Binding the DUF4242 domain-containing protein from Dethiobacter alkaliphilus poses a problem of mixed chemistry. The largely helical site sets nonpolar side chains among hydroxyl groups, lysines and an aspartate, so a nanobody must cover the greasy parts without stranding polar groups away from water. All structures and outcomes here are computed, and none is measured.

Target: MPLFLIKRNFGKITDEQLGSKASTSKKVCSAMPGVTWVRSYLSLENDEKVTYCIYEAPDADTVAKQAKDAGLPADEVIPLEAEIDPDTVQ

Starting nanobody: QVQLVETGGGSVQAGDSLTLSCAASERIPSIIIMGWYRQVPGKEREPVAALQIKTGGTNYADSVEGRFTISRDNAKNTMYLRMSSLKPEDTAVYYCAALYREENGDSEFYWGQGTQVTVSS

Here is the predicted structure of the unmutated complex.
């Protein structure tokens, strides 16, 4: 299953508002066969909440549709080709 | 309080078709996704088909792609799952669900009580 990195700039929302959006995203993904939220990382960039989310999905269009339905930004959607794990590097 | 009621389950033979219906007791505003899940005893409930309300997109589990079709009749607050070419592996309790957005921005599921589908070889 392909992986995607999604950059999302939520602006200056509160932690509570971000939690609500994350809860909705989880519920949307639970309803969509073939879409899995793997994990996200939160960054504070100029006091704006920015997330870098890793999703499994069949294609970028499915990621974009999920974002629209969940009410989430999808400022960048980048296909990921491989995972590079230090433990497997020689 | 909104209730979802599934109907149309039953026992059929492999290769048969069956249509499940999911009726809401009242109109649900601000629906995000409607969908069908199924559960085999001893396993987790799994999503089968989803209808994304805003975009009109559909998603299907690989095991049912090309055989099942999800649709909705907005006028009757009813969602359907048309199942064709049924296999014994499709035997499960089928649940309908609707995810909606509350005015405060939170989201919640409404769930049906489930309807049994049994497919004999």
């Amino acid at each position: 299953m392909p992986l995607f990195l999604i950059k999302r700039n939520f602006g200056k929302i509160t932690d509570e508002q971000l939690g609500s959006k994350a809860s909705t995203s989880k519920k949307v993904c639970s309803a969509m066969p073939g879409v899995t939220w793997v994990r996200s990382y939160l960054s504070l960039e100029n006091d704006e909440k920015v997330t870098y989310c890793i999703y499994e999905a069949p294609d970028a269009d499915t990621v974009a549709k999920q974002a629209k339905d969940a009410g989430l930004p999808a400022d960048e959607v980048i296909p990921l080709e491989a995972e590079i794990d230090p433990d497997t590097v020689q | 309080q909104v209730q979802l009621v599934e109907t149309g389950g039953g026992s059929v033979q492999a290769g048969d078709s069956l249509t499940l219906s999911c009726a809401a007791s009242e109109r649900i505003p601000s629906i995000i996704i409607m969908g069908w899940y199924r559960q085999v005893p001893g396993k987790e409930r799994e999503p089968v088909a989803a209808l994304q309300i805003k975009t009109g997109g559909t998603n299907y589990a690989d095991s049912v792609e090309g055989r099942f079709t999800i649709s909705r009749d907005n006028a009757k607050n009813t969602m359907y799952l048309r199942m064709s070419s049924l296999k014994p592996e499709d035997t499960a309790v089928y649940y309908c669900a609707a995810l909606y957005r509350e005015e405060n921005g939170d989201s919640e599921f409404y769930w049906g009580q489930g309807t049994q589908v049994t497919v004999s070889s």

Numbering is sequential along each chain rather than following an antibody scheme. Mutated residues are the binder's, and their contact partners are the target's. Each variant is built on and compared with the running best, initially the starting nanobody.

## Variant 1

In CDR2, the mutation threonine 55 to lysine replaces a residue resting against target Lys68. It is predicted to be severely damaging. No reliable binding pose emerges, perhaps because a long, positive side chain is unwelcome beside the target's lysines.

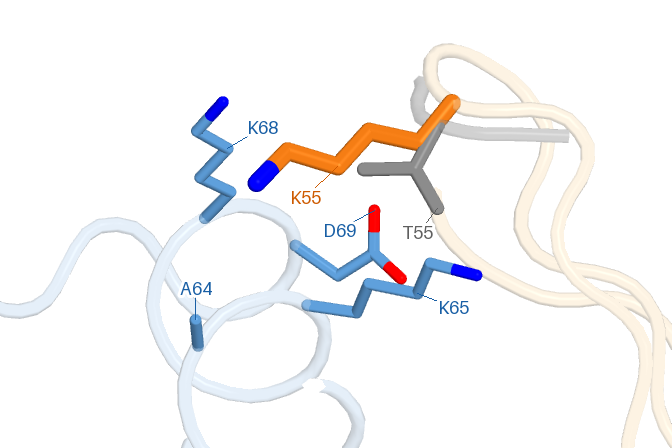
Threonine 55 to lysine, overlaid on the earlier pose near Lys65, Lys68 and Asp69 (old side chain gray, new orange, target blue). Throughout, dashed lines are the polar contacts of just the one model drawn; the text follows the consensus of the predictions, so the two can differ.

## Variant 2

Isoleucine 32 to arginine alters a CDR1 residue lying against target Asp69. By the model, this variant is far less likely to bind. Its placement is uncertain, suggesting that a nearby opposite charge is not enough to accommodate arginine here.

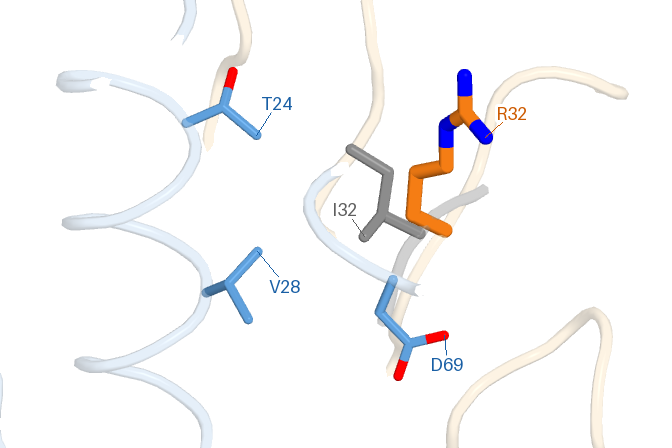
Isoleucine 32 to arginine, overlaid on the earlier pose near Thr24, Val28 and Asp69.

## Variant 3

Aspartate 106 to asparagine neutralizes a CDR3 residue hydrogen-bonded to target Ser20. Predicted binding is improved, and this becomes the running best. The bond persists while the binder's Ile33 loses target Val28, so contacts do not explain the gain. A neutral amide may be cheaper to shield from water.

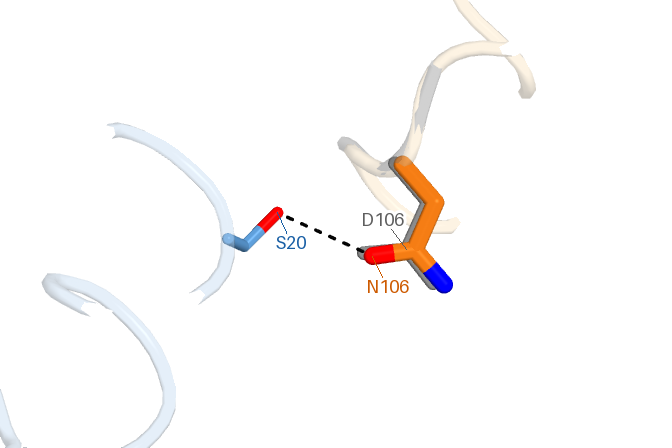
Aspartate 106 to asparagine beside Ser20.

## Variant 4

CDR2 receives glutamine 52 to isoleucine, where the glutamine leans on target Asp69. The mutation is expected to hurt badly. The model cannot place the binder with confidence; a branched hydrocarbon may fit poorly beside the carboxylate.

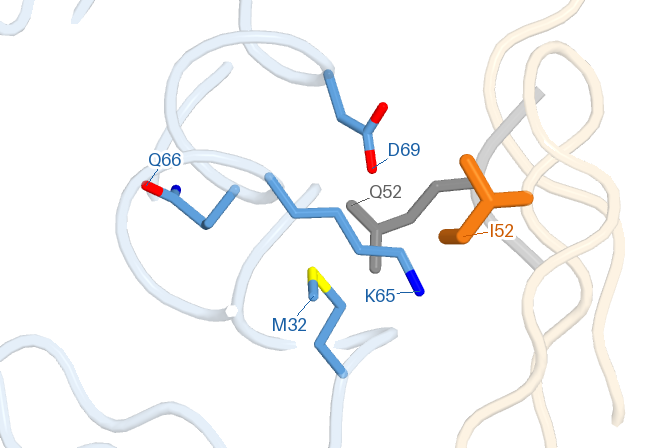
Glutamine 52 to isoleucine near Met32, Lys65 and Asp69.

## Variant 5

Serine 107 to asparagine changes a CDR3 residue that nestles against target Thr24, hydrogen-bonds to it, and bonds through its backbone to Lys27. Predicted binding is sharply reduced. No dependable pose remains, possibly because the amide cannot reproduce the short hydroxyl's geometry.

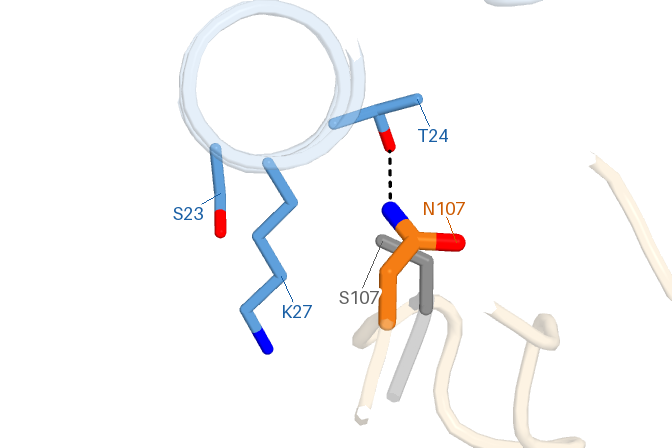
Serine 107 to asparagine near Thr24 and Lys27.

## Variant 6

This variant combines proline 29 to aspartate, glutamine 52 to glycine and threonine 55 to serine. Pro29 has no stable partner, Gln52 meets target Asp69, and Thr55 by now contacts Lys65, Lys68 and Asp69, bonding to the last through backbone and side chain.

The modelled interface improves greatly, and all three mutations are carried forward. Ser55 retains both bonds and Lys65, Gly52 only grazes Asp69, and Asp29 makes no lasting contact. The binder's Ile33 regains target Val28, while its Ile32 eases off Asp69. Smaller side chains may let CDR2 settle better, though no mutation can be credited individually.

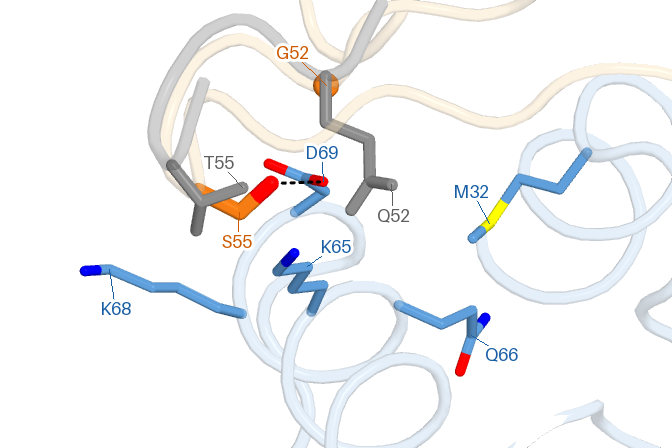
Threonine 55 to serine and glutamine 52 to glycine near Lys65, Lys68 and Asp69.

## Variant 7

The mutations are serine 30 to asparagine, glycine 52 to leucine, arginine 101 to glutamate and serine 107 to threonine. The binder's Ser30 has no steady partner, Gly52 brushes target Asp69, Arg101 skims Thr24 and Ala70, and Ser107 bonds to Thr24 and Lys27.

The set is predicted to be damaging. Thr107 adds a bond to Lys27 and Glu101 disengages. Leu52 reaches target Met32 while the binder's Ile33 loses it, so leucine may displace a useful contact.

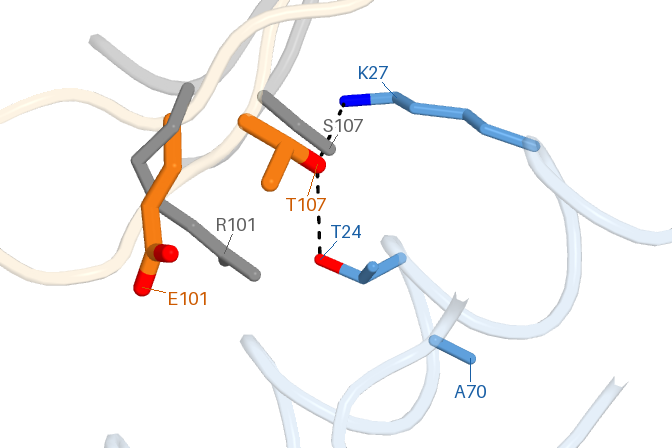
Serine 107 to threonine and arginine 101 to glutamate near Thr24, Lys27 and Ala70.

## Variant 8

Glycine 57 to serine adds a side chain where CDR2 lightly touches target Lys65. Predicted binding is essentially unchanged, and the running best stands. Ser57 rests on Lys65 and the binder's Ala50 meets target Met32, but these additions apparently contribute little.

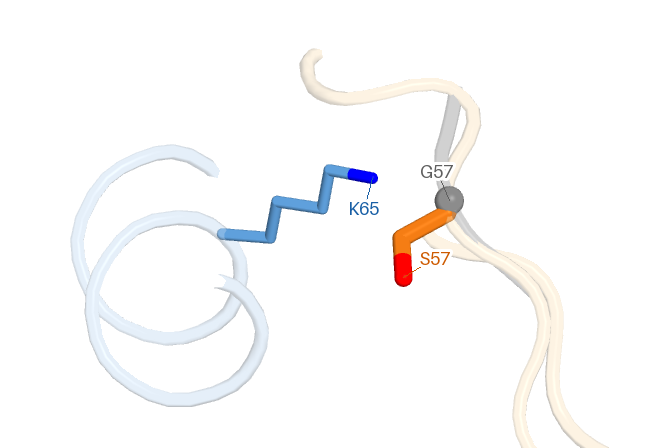
Glycine 57 to serine beside Lys65.

## Variant 9

Isoleucine 33 to leucine accompanies serine 107 to arginine, glutamate 108 to leucine and phenylalanine 109 to valine. Ile33 covers target Val28, Ala31 and Met32; Ser107 bonds to Thr24 and Lys27; Glu108 grazes Lys27; Phe109 lies on Lys27 and Ala31.

Together they are expected to hurt severely. No credible pose is found, plausibly because nonpolar packing and hydrogen bonding are disturbed at once.

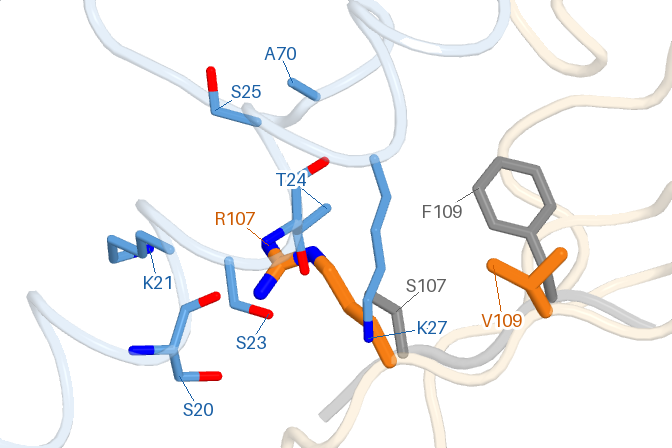
Serine 107 to arginine and phenylalanine 109 to valine, overlaid on the earlier pose near Thr24 and Lys27.

## Variant 10

Here isoleucine 28 to leucine joins serine 30 to asparagine, lysine 54 to arginine and arginine 101 to glutamine. The first two positions lack steady partners, Lys54 contacts target Lys68 and bonds through its backbone to Asp69, and Arg101 skims Thr24 and Ala70.

The variant is more likely to bind, by the model, and becomes the running best. Arg54 keeps the lysine's contacts, adding packing on Asp69 and a bond to its backbone, and the binder's Ala61 meets target Pro33. The other mutated positions remain peripheral. Arginine's broad hydrogen-bonding tip is a plausible, though unisolated, contributor.

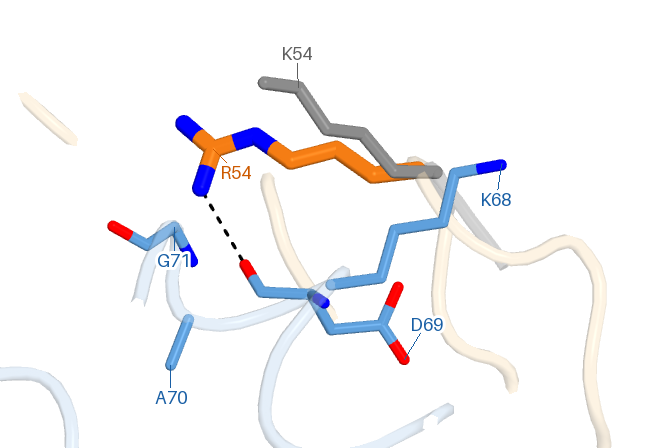
Lysine 54 to arginine near Lys68 and Asp69.

## Variant 11

Isoleucine 32 to glycine comes with arginine 54 to isoleucine and phenylalanine 109 to tyrosine. Ile32 brushes target Thr24, Val28 and Asp69, Arg54 engages Lys68 and Asp69, and Phe109 covers Lys27 and Ala31.

The modelled interface deteriorates markedly. Gly32 grazes only Asp69, Ile54 cannot make arginine's side-chain bond, and Tyr109 trades Ala31 for a bond to the Lys27 backbone. The binder's Gln101 gains a bond to the Asp69 backbone, but its Gly105 releases Ser20. The losses apparently outweigh the gains.

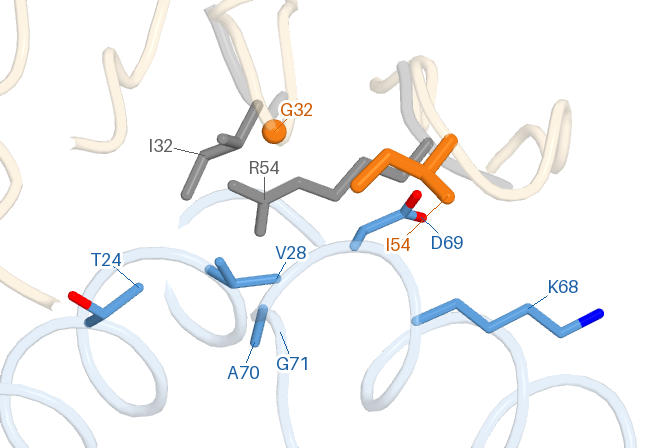
Arginine 54 to isoleucine and isoleucine 32 to glycine near Val28, Lys68 and Asp69.

## Variant 12

The mutations are isoleucine 32 to leucine, isoleucine 33 to valine and glycine 52 to leucine. Ile32 and Gly52 touch the target lightly, whereas Ile33 spans Val28, Ala31 and Met32.

Predicted binding is greatly reduced. Val33 retains only Val28, Leu52 presses on Met32 and Asp69, and the binder's Phe109 loses Ala31. Poorer coverage of this nonpolar patch may be responsible.

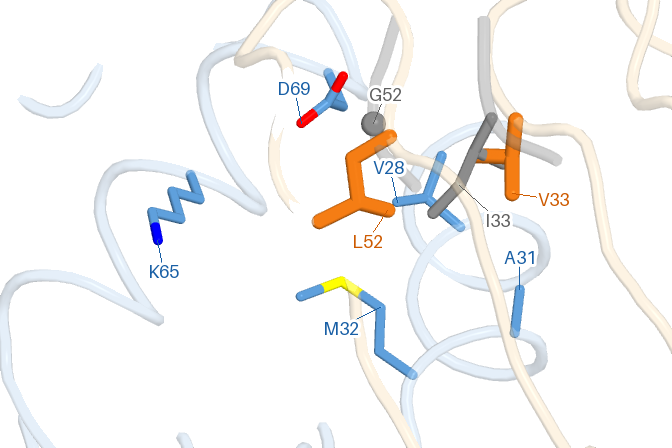
Isoleucine 33 to valine and glycine 52 to leucine near Val28, Ala31, Met32 and Asp69.

## Variant 13

Glycine 52 to isoleucine enlarges a residue in faint contact with target Asp69. This is predicted to be highly damaging. As in variant 4, the pose is unresolved, reinforcing the inference that branched bulk fits badly here.

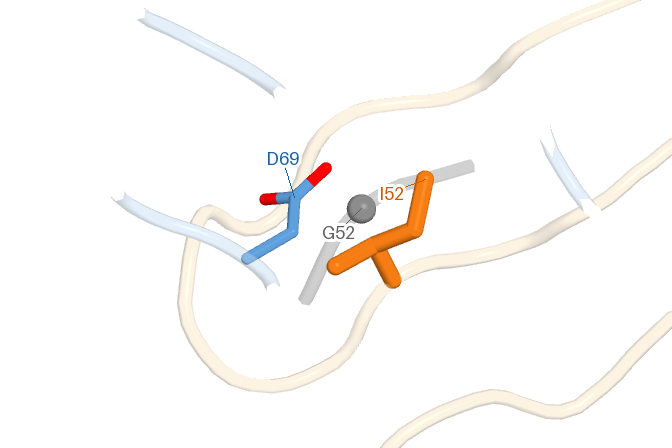
Glycine 52 to isoleucine beside Asp69.

## Variant 14

Isoleucine 32 to phenylalanine is combined with asparagine 59 to tyrosine and glutamate 108 to arginine. All three original contacts are slight: Ile32 with target Thr24, Val28 and Asp69; Asn59 with Met32, Pro33, Thr62 and Lys65; Glu108 with Lys27.

The combination is expected to hurt. Phe32 settles on Thr24 and Ala70, and Tyr59 meets Met32 and Thr62 and bonds to Asp69. However, the binder's Arg54 loses its side-chain hold on Asp69 and its Gly105 releases Ser20, suggesting that the rings shift the binder.

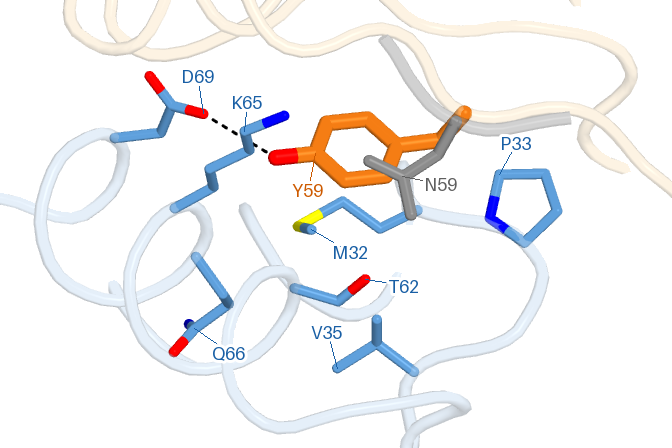
Asparagine 59 to tyrosine near Met32, Thr62 and Asp69.

## Variant 15

This variant carries isoleucine 33 to leucine, glycine 52 to serine, arginine 54 to proline and glutamate 108 to aspartate. Ile33 covers the nonpolar patch, Gly52 grazes target Asp69, Arg54 bonds to it twice, and Glu108 brushes Lys27.

By the model, it is less likely to bind. Ser52 bonds to Asp69, but Pro54, lacking any hydrogen-bond donor, forfeits both of arginine's bonds. Leu33 loses Met32 and the binder's Tyr37 loses Ala31. Any of these losses could contribute.

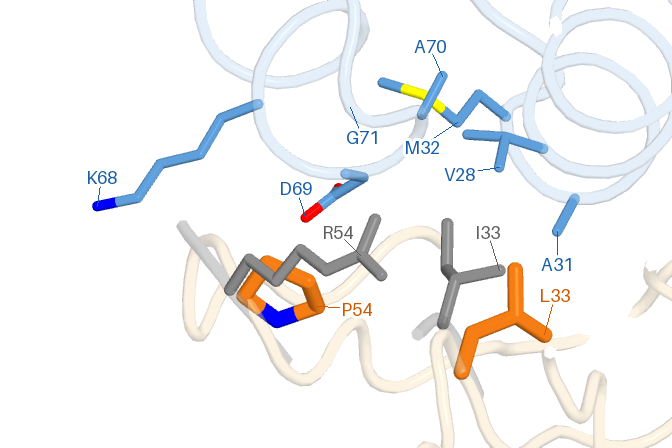
Arginine 54 to proline and isoleucine 33 to leucine near Val28, Met32 and Asp69.

## Variant 16

Isoleucine 32 to lysine and glycine 52 to arginine, both at light contacts with target Asp69, accompany serine 107 to asparagine, where serine bonds to Thr24 and Lys27. Predicted binding is drastically reduced. No trustworthy pose results; Asn107, which has this effect alone in variant 5, may suffice to explain it.

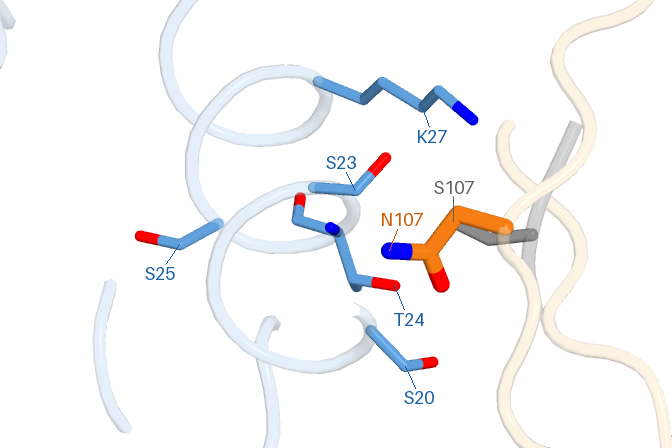
Serine 107 to asparagine, overlaid on the earlier pose near Thr24 and Lys27.

## Variant 17

The mutations are serine 55 to glutamine, glycine 105 to serine and phenylalanine 109 to tyrosine. Ser55 touches target Lys65 and Lys68 and bonds to Asp69, the Gly105 backbone bonds to Ser20, and Phe109 covers Lys27 and Ala31.

The modelled interface deteriorates substantially. Gln55 preserves serine's contacts, but Ser105 loses the Ser20 bond. Tyr109 bonds to target Ser30 and the Lys27 backbone while again abandoning Ala31. The new bonds seem not to repay these losses.

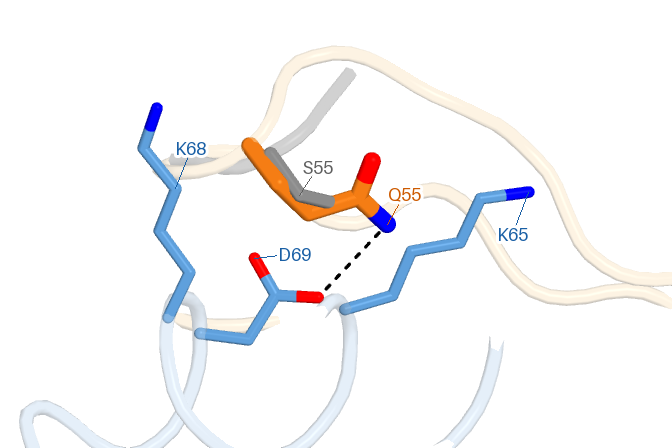
Serine 55 to glutamine near Lys65, Lys68 and Asp69.

## Variant 18

Isoleucine 33 to methionine is joined by asparagine 59 to serine and serine 107 to glutamate. Ile33 spans the nonpolar patch, Asn59 skims target Met32, Pro33, Thr62 and Lys65, and Ser107 bonds to Thr24 and Lys27.

These are predicted to be very damaging. Met33 and Glu107 keep their predecessors' contacts, and Met33 adds Asp69. Yet the binder's Tyr37, Ala61 and Gly105 lose Ala31, Pro33 and Ser20, respectively, so the longer side chains may unseat contacts elsewhere.

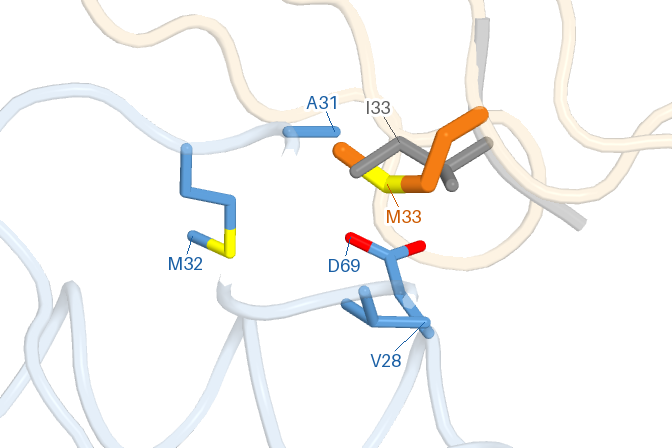
Isoleucine 33 to methionine near Val28, Ala31, Met32 and Asp69.

## What the predictions favor

The best design overall is variant 10, which includes the mutations of variants 3 and 6. By the model, it is far more likely to bind than the starting nanobody, and its interface is confidently predicted.

Final nanobody: QVQLVETGGGSVQAGDSLTLSCAASERLDNIIIMGWYRQVPGKEREPVAALGIRSGGTNYADSVEGRFTISRDNAKNTMYLRMSSLKPEDTAVYYCAALYQEENGNSEFYWGQGTQVTVSS

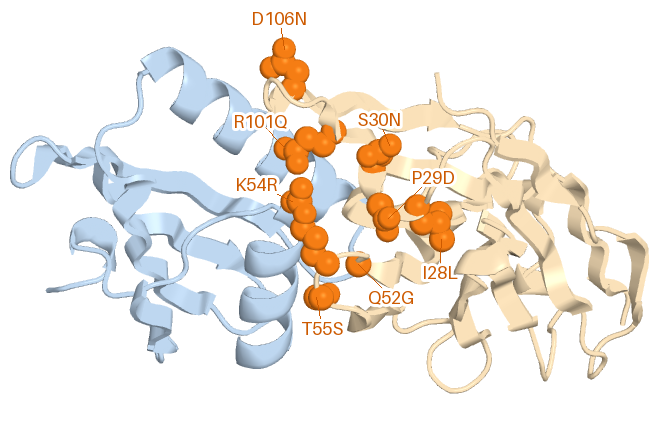
The final complex, with the target pale blue, the binder pale orange and side chains differing from the start as orange spheres.

The predictions favor nonpolar cover over the site's middle. The binder's Ile33 spans target Val28, Ala31 and Met32, with Leu99 and Phe109 alongside on Lys27. Framework Tyr37 touches Ala31 and bonds to the target's Ser30 backbone, while Pro47 and Ala61 meet Pro33.

On either side, they favor hydrogen bonding. In CDR2, Arg54 and a small Ser55 hold target Asp69, with glycine at 52 leaving room. In CDR3, Gly105 and a neutral Asn106 bond to target Ser20, and a compact Ser107 bonds to Thr24 and Lys27.

Single mutations argue against arginine at binder position 32, isoleucine at 52, lysine at 55 and asparagine at 107. Combined mutations caution, less decisively, against replacing Ile33, Arg54 or Phe109, and against gaining new contacts at the expense of established ones.